User: Which surface of the actinomycete alkylmercury lyase does this nanobody cover?

Target: MEIELAVVPDCPNAEAARQVLRQALAEIELDGAALVTRVVSSEAEAREIGFVGSPSIRFNGQDPFVEPGQQVGLSCRMYRTPAGLRGVPGVQAVRQALLDALTAESP

Starting nanobody: QVQLVESGGGLVQAGGSLRLSCAASRSILSEYFIGWYRQAPGKQRELVADITRGGNTFYADSVKGRFTIARDNAKNTAYLQMNSLKPEDTAVYYCNAIDLSRPNGNLWGQGTQVTVSS

A model of the two together, with the target as the first chain:
């Protein structure tokens, strides 16, 4: 499982996103997993990896929160959470996305 | 090779209870993060509950207060106690076990049918 946090330079939500990701990892006993931070600083790089805004969380090169119609780019990203719109996804949503990635090979 | 076998499914009236079991073929289930999933006809598989190696539990909102996940490491078995069953709980229930330190660290059972009549 490759786990990546992709952000623009000086993203104000980068540390909050990292904390949410580490909490979700701890809840499923993956808190020792390597987390790579990637800084996306150009439109060309954003197109290359499908980066739709900062912060993005990627599992095995895939962003589980991309929605239809989202455009690649260096903009700030919003997530719908139980507490309303936020600059980071909720812990339970990240937890579920981790489990989905780990169990992708279904019965 | 470790195999998981679910049992305890069946037909039950709404409001009734069932206990599902997930037994491993070898005595190592204690080393796994364990989850119960369900899939109703025409729907995507969904998480029901999971339990850490240390016994910390998580439940989907739809089952909180009605279902209890447990593990008995001495018996190499995990359980899902299902109380106050509703027709919408009707599904095939699958046991899953994860330990990423192992080559075969993602295990699934065959599933057991639960049918709740109104």
């Amino acid at each position: 499982m490759e786990i990546e946090l992709a952000v623009v330079p000086d993203c104000p939500n980068a540390e909050a996103a990292r904390q949410v990701l580490r909490q979700a990892l701890a809840e499923i006993e993956l808190d020792g997993a390597a987390l790579v931070t990637r800084v996306v600083s150009s439109e060309a790089e954003a197109r290359e990896i499908g980066f739709v805004g900062s912060p993005s969380i990627r599992f095995n090169g895939q962003d589980p929160f991309v929605e239809p119609g989202q455009q690649v780019g260096l903009s700030c990203r919003m997530y719908r959470t139980p507490a309303g719109l936020r600059g980071v996804p909720g812990v339970q949503a990240v937890r579920q996305a981790l489990l989905d990635a780990l169990t992708a090979e279904s019965p | 090779q470790v195999q998981l076998v679910e049992s305890g499914g069946g037909l039950v009236q709404a409001g009734g209870s069932l206990r599902l079991s997930c037994a491993a073929s070898r005595s190592i289930l204690s080393e796994y993060f364990i989850g119960w999933y369900r899939q109703a006809p025409g729907k995507q598989r969904e998480l029901v509950a999971d339990i850490t190696r240390g016994g910390n539990t998580f439940y989907a909102d739809s089952v909180k207060g009605r279902f209890t996940i447990a593990r008995d490491n001495a018996k190499n078995t995990a359980y899902l106690q299902m109380n106050s069953l509703k027709p919408e709980d009707t599904a095939v229930y699958y046991c899953n076990a994860i330990d990423l330190s192992r080559p075969n660290g993602n295990l699934w059972g065959q599933g057991t049918q639960v049918t709740v009549s109104s």

Model: It covers a largely helical patch where target Ile28, Leu30, Leu99 and Leu102 offer hydrophobic surface, alongside polar Glu29, Gln92, Arg95 and Thr103. All structures and binding effects here come from computational prediction, not from measurement. Numbering runs sequentially along each chain, without an antibody scheme.

User: What happens to the nanobody with glutamine in place of Asp50 and tryptophan in place of Phe58?

Model: In CDR2, Asp50 forms a salt bridge with target Arg95, and Phe58 rests against target Gln92 and Arg95. The predicted effect is strongly negative, with no reliable binding pose. Lost charge pairing or added bulk could be responsible.

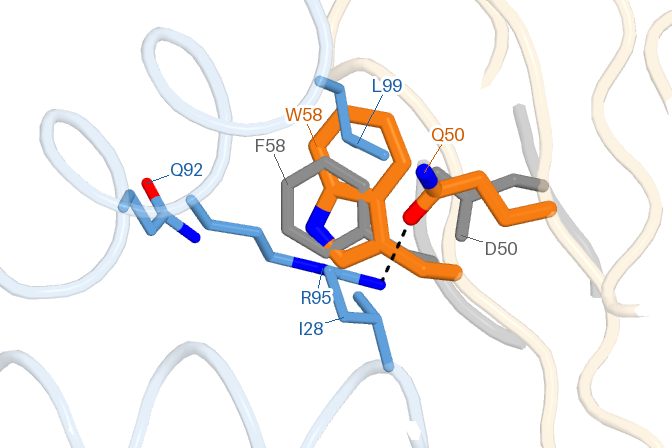
Glutamine in place of Asp50 and tryptophan in place of Phe58 near target Gln92 and Arg95, with old side chains gray, new ones orange and target residues blue. The close-ups each come from a single predicted structure, whose polar contacts are dashed; the text goes by what most predictions agree on, which may be fewer bonds.

User: And tryptophan in place of Phe33, with serine in place of Ile98?

Model: Phe33 in CDR1 lies against target Ile28 and Leu99, while Ile98 in CDR3 grazes target Leu102 and Thr103. The pair is predicted to be very damaging, leaving the nanobody's placement uncertain. Tryptophan may be too large, and serine gives up hydrophobic surface.

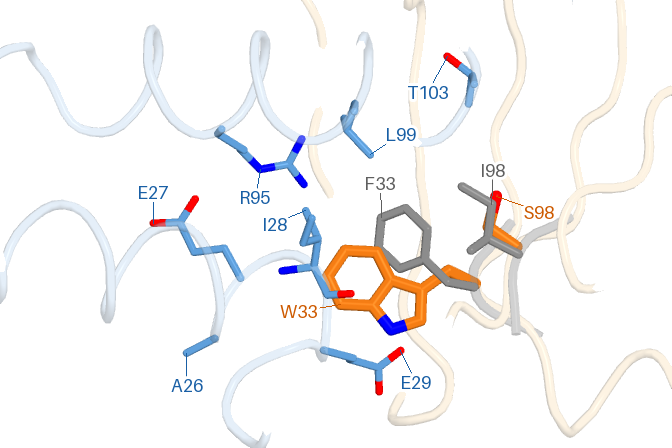
Binder Trp33 and Ser98, overlaid on the earlier pose, with target Ile28, Leu99 and Thr103.

User: What about valine in place of Phe33 and leucine in place of Phe58?

Model: The first ring contacts target Ile28 and Leu99, the second target Gln92 and Arg95. This is a large predicted loss, without a dependable pose. The smaller side chains may not reach their partners.

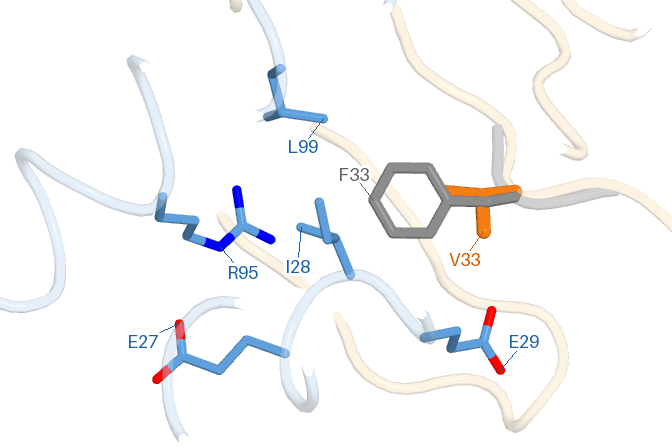
Binder Val33, overlaid on the earlier pose, with target Ile28 and Leu99.

User: Suppose it has isoleucine in place of Asp50, serine in place of Asn96 and tyrosine in place of Asn106?

Model: Asp50 pairs with target Arg95. In CDR3, Asn96 brushes target Thr103, and Asn106 hydrogen-bonds to the target's Leu102 backbone. The trial is computed to be highly unfavorable, and no convincing complex emerges. Removing the salt bridge is again a possible cause.

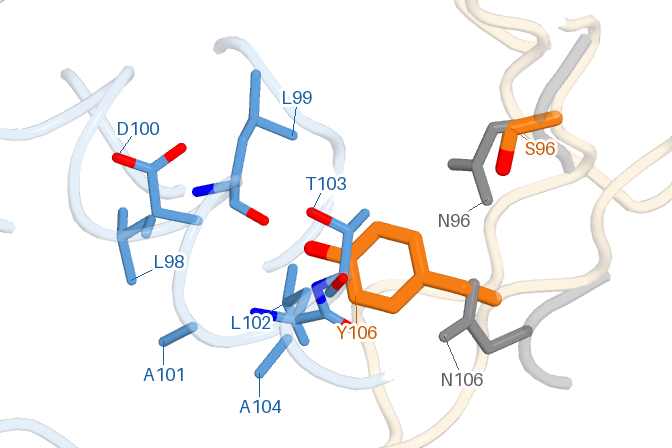
Binder Tyr106 and Ser96, overlaid on the earlier pose, with target Leu102 and Thr103.

User: How about tryptophan in place of Arg53, phenylalanine in place of Gly54 and tyrosine in place of Phe58?

Model: Arg53 in CDR2 holds target Glu29 through packing, a salt bridge and a backbone hydrogen bond. Gly54 skims that glutamate, and Phe58 meets target Gln92 and Arg95. The modelled interaction gets much weaker, with no trustworthy pose. Aromatic bulk may suit this acidic spot poorly.

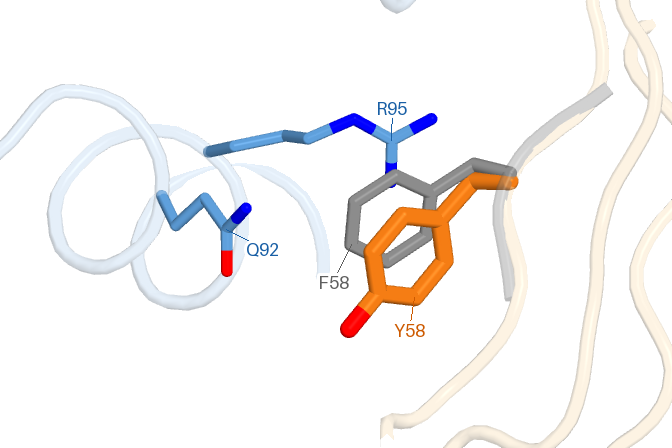
Binder Tyr58, overlaid on the earlier pose, with target Gln92 and Arg95.

User: What comes of leucine in place of Phe33, valine in place of Thr52, asparagine in place of Phe58 and glycine in place of Asn104?

Model: Phe33 covers target Ile28 and Leu99, Thr52 touches target Glu29, and Phe58 meets target Gln92 and Arg95. Asn104 in CDR3 has no steady partner. The predicted effect is positive, so this becomes the baseline, the design that subsequent mutations build on.

Leu33 and Val52 keep those contacts, Asn58 retains target Arg95, and Gly104 grazes target Glu105. Binder Leu47 now reaches target Gln96, and the Gly54 backbone hydrogen-bonds to target Glu29. Less bulk may let the loops settle better, though no single mutation can be credited.

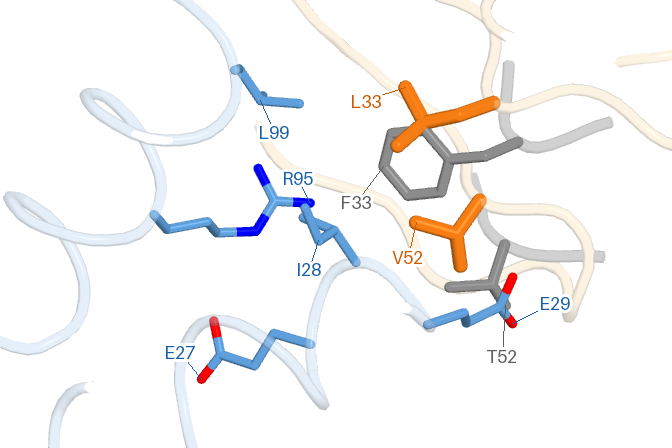
Binder Leu33 and Val52 with target Ile28, Glu29 and Leu99.

User: And serine in place of Asp50, arginine in place of Asn58 and phenylalanine in place of Leu100?

Model: Asp50 and Asn58 both engage target Arg95, while Leu100 in CDR3 sits against target Leu30 and Leu102. A large predicted loss follows, with the pose unresolved. Removing an acid and adding a base could repel that target arginine.

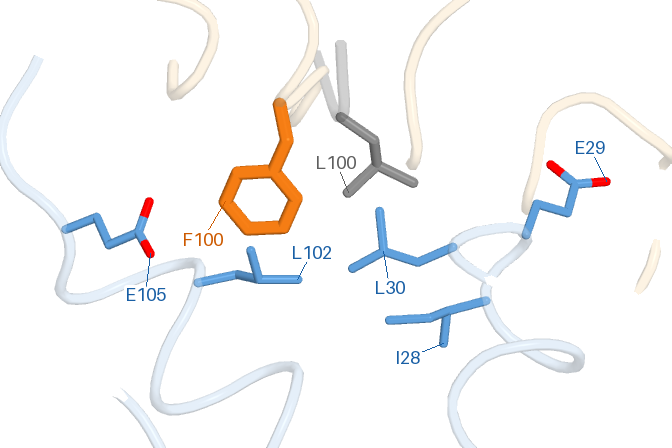
Binder Phe100, overlaid on the earlier pose, with target Leu30 and Leu102.

User: What about histidine in place of Arg53, serine in place of Asn58, glutamine in place of Asn96 and valine in place of Ile98?

Model: In order, these pair with target Glu29, contact target Arg95, brush target Thr103 and rest against that same threonine. The set is predicted to be severely damaging, with no reliable placement. Mostly neutral histidine probably cannot sustain the salt bridge, but the other mutations may contribute.

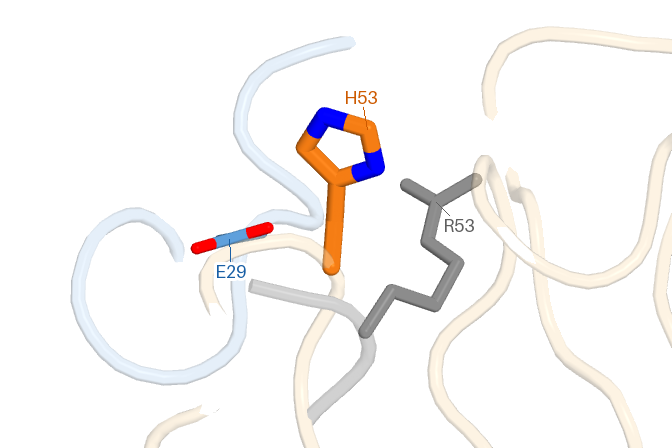
Binder His53 with target Glu29.

User: How does it fare with asparagine in place of Val52 and arginine in place of Asn106?

Model: Val52 touches target Glu29, and Asn106 now lies against target Thr103, hydrogen-bonding to its backbone. The pair is predicted to be tolerated, with essentially no change, so the baseline stays.

The pose shifts. Asn52 bonds to the target's Glu27 backbone, and Arg106 bonds to target Thr103 and forms a salt bridge with target Asp100. Binder Tyr37 and Tyr59 also gain hydrogen bonds, but Leu33 loses target Leu99 and Trp108 loses target Thr103. Lost packing may cancel the polar gains.

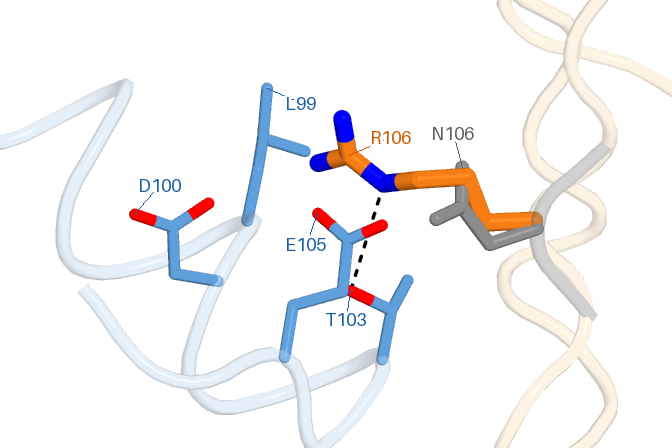
Binder Arg106 with target Asp100 and Thr103, the old binder overlaid on the new pose.

User: What of glycine in place of Leu33, serine in place of Asn96 and valine in place of Leu100?

Model: Leu33 covers target Ile28 and Leu99, Asn96 skims target Thr103, and Leu100 meets target Leu30 and Leu102. This is computed to be very unfavorable, without a credible pose. Glycine, lacking a side chain, probably leaves hydrophobic surface uncovered.

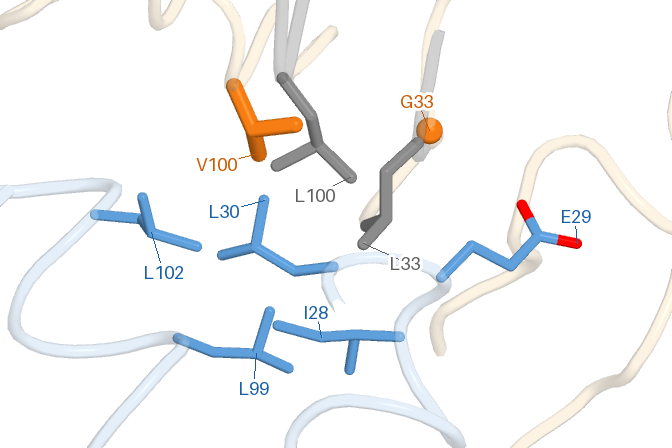
Binder Val100 and Gly33, overlaid on the earlier pose, with target Ile28, Leu30, Leu99 and Leu102.

User: And tyrosine in place of Arg53, with serine in place of Gly104?

Model: Arg53 grips target Glu29 by charge and through its backbone, while Gly104 lightly touches target Glu105. The modelled interaction gets far weaker. Tyr53 keeps only the backbone bond, Ser104 has no steady contact, and Leu33 leaves target Ile28 and Leu99. The salt bridge may help position that packing, although serine could also disturb CDR3.

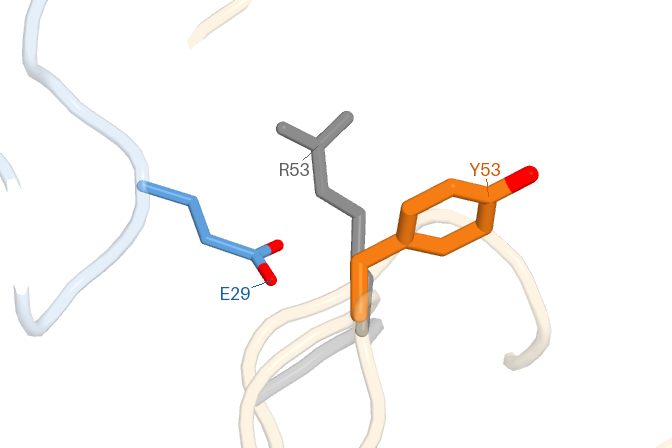
Binder Tyr53 with target Glu29.

User: What about valine in place of each of the binder's Ile28, Leu100 and Asn106?

Model: Binder Ile28 in CDR1 has no steady contact, Leu100 touches target Leu30 and Leu102, and Asn106 bonds to the target's Thr103 backbone. The trial is predicted to be advantageous, and all three enter the baseline.

Val28 remains unengaged, Val100 keeps both leucines, and Val106 rests on target Thr103 without the hydrogen bond. Binder Ile98 gains target Leu102, so compact hydrophobic residues may seat CDR3 better. Val100 now seems an unlikely cause of the earlier loss involving Gly33.

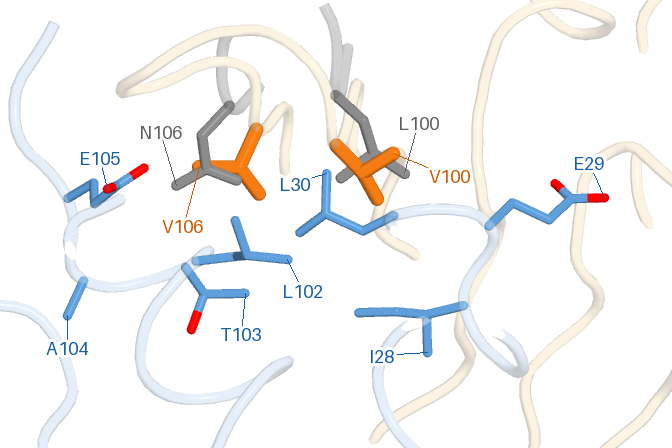
Binder Val100 and Val106 with target Leu30, Leu102 and Thr103.

User: Suppose it has phenylalanine in place of Leu33, alanine in place of Gly54, glycine in place of Asn58 and leucine in place of Ile98?

Model: Leu33 contacts target Ile28 and Leu99, and Gly54 bonds to target Glu29. Asn58 touches target Arg95 and now hydrogen-bonds to target Gln92, while Ile98 meets target Leu102 and Thr103. The predicted effect is sharply negative, with no dependable pose. The starting design accommodates Phe33, so the other mutations or their combination seem likelier causes.

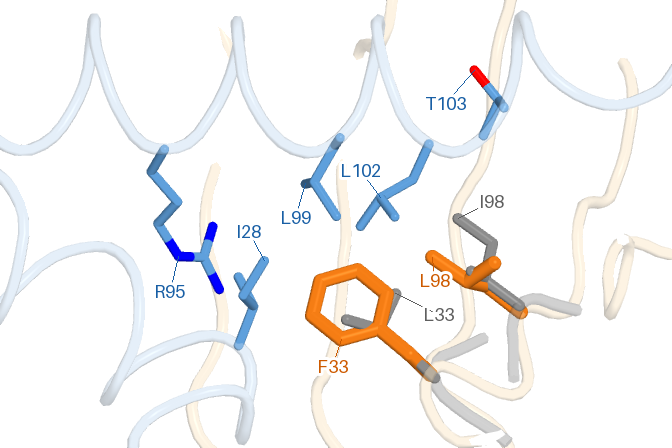
Binder Phe33 and Leu98 with target Ile28, Leu99, Leu102 and Thr103.

User: And tyrosine in place of both Leu33 and Arg53?

Model: Leu33 lies on target Ile28 and Leu99, and in this baseline Arg53 holds target Glu29 by a backbone hydrogen bond. The predicted loss is large and the placement uncertain. Tyr33 may force a hydroxyl onto hydrophobic surface, and Tyr53 also features in an earlier loss.

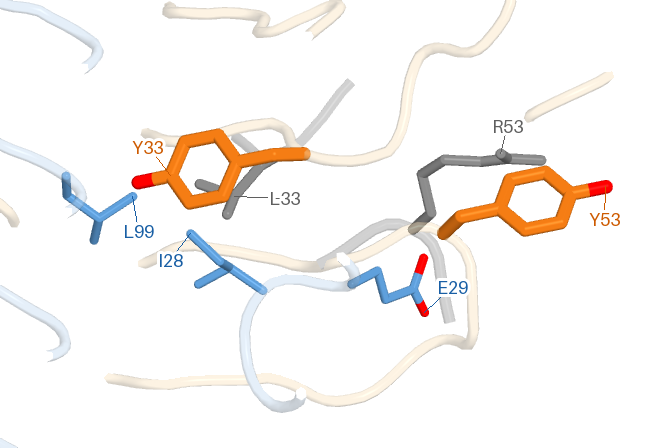
Binder Tyr33 and Tyr53 with target Ile28, Glu29 and Leu99.

User: What happens with asparagine in place of Asp99 and aspartate in place of Gly105?

Model: Neither CDR3 residue touches the target steadily. The pair is computed to be favorable and joins the baseline. The new side chains also lack steady partners, yet framework Tyr37 gains a hydrogen bond to target Gln96, Ile98 reaches target Leu99, and Pro103 meets target Leu102. Direct contacts do not explain this, though a change in loop shape might.

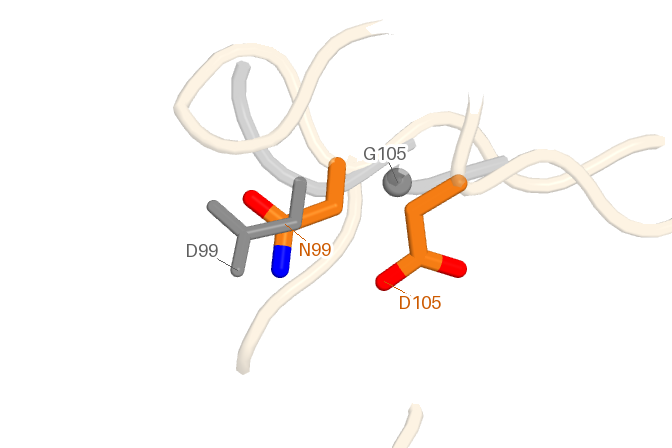
Binder Asn99 and Asp105, with no target residue near enough to draw.

User: How about asparagine in place of Ile98 and aspartate in place of Gly104?

Model: Ile98 presses against target Leu99 and Leu102, and Gly104 now bonds backbone to backbone with target Leu102. These mutations are predicted to be highly damaging, with no convincing pose. A polar amide probably suits the leucines poorly, and the loop may need glycine's flexibility.

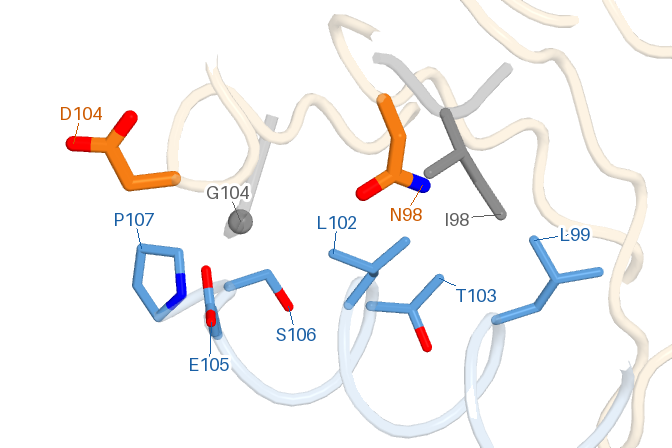
Binder Asn98 and Asp104 with target Leu99, Leu102 and Glu105.

User: And glutamine in place of Gly54, with valine in place of Asn58?

Model: The Gly54 backbone bonds to target Glu29, while Asn58 bonds to target Gln92 and touches target Arg95. The modelled interaction gets weaker. Gln54 keeps the backbone bond, and both it and Arg53 add contact with target Glu29. Val58 retains target Arg95 but loses the hydrogen bond, which may outweigh those additions.

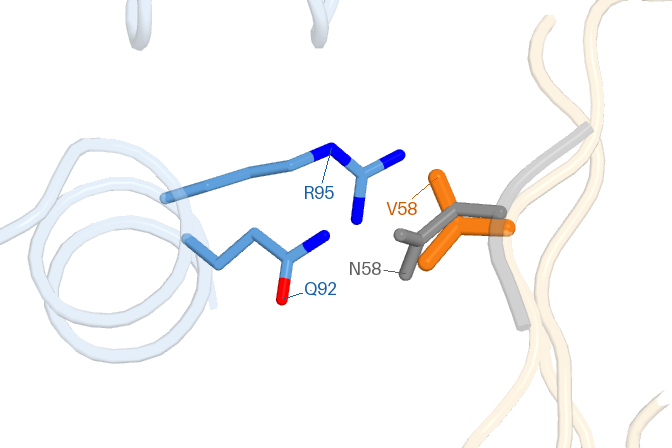
Binder Val58 with target Gln92 and Arg95.

User: What about aspartate in place of Asn58 and leucine in place of Ile98?

Model: Asn58 engages target Gln92 and Arg95, and Ile98 spans target Leu99 and Leu102. The predicted effect is negative, so the baseline stays. Asp58 keeps its contacts and adds a salt bridge to target Arg95, but Leu98 misses target Leu99. Binder Tyr37 loses target Gln96, while Pro103 and Gly104 lose target Leu102. Isoleucine's branching may support packing worth more than the added charge pair.

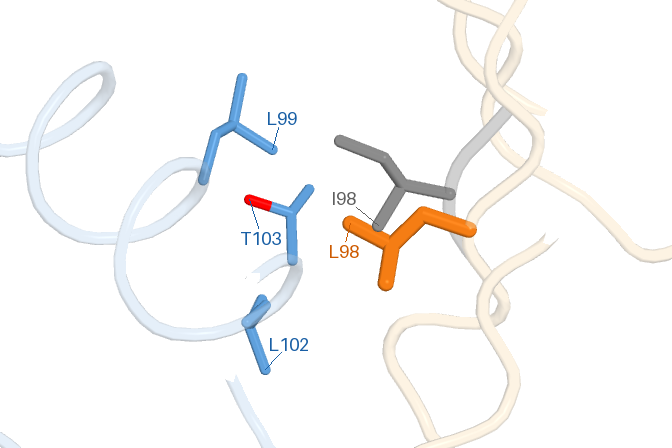
Binder Leu98 with target Leu99, Leu102 and Thr103.

User: Which design comes out best, and what does this target want?

Model: The current baseline is best, with a large predicted gain over the start. It carries Val28, Leu33, Val52, Asn58, Asn99, Val100, Gly104, Asp105 and Val106, and its interface is modelled with confidence.

Final nanobody: QVQLVESGGGLVQAGGSLRLSCAASRSVLSEYLIGWYRQAPGKQRELVADIVRGGNTNYADSVKGRFTIARDNAKNTAYLQMNSLKPEDTAVYYCNAINVSRPGDVLWGQGTQVTVSS

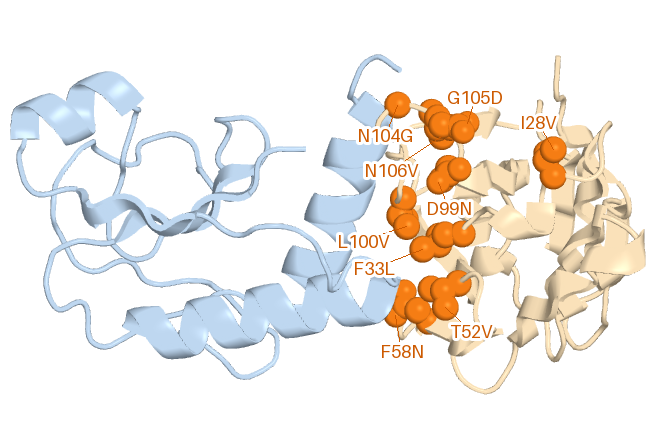
The whole final complex, with the target pale blue, the binder pale orange and side chains that differ from the start as orange spheres.

The predictions favor moderately sized aliphatic side chains over the hydrophobic patch: Leu33 on target Ile28 and Leu99, Ile98 on target Leu99 and Leu102, and Val100 and Pro103 on target Leu102, with Val106 against target Thr103.

Around these, they favor matched polar partners: acidic Asp50 for target Arg95, basic Arg53 for target Glu29, and hydrogen bonds from Asn58 to target Gln92 and from Tyr37 to target Gln96. Val52 rests against target Glu29, while binder Gly54 and Gly104 supply backbone hydrogen bonds.

They disfavor designs that remove the charge at binder position 50 or 53, put glycine, valine, tyrosine or tryptophan at 33, or replace Ile98. Because the mutations come in groups, these preferences are inferences. Extra salt bridges bring no predicted gain here when hydrophobic packing is lost alongside them.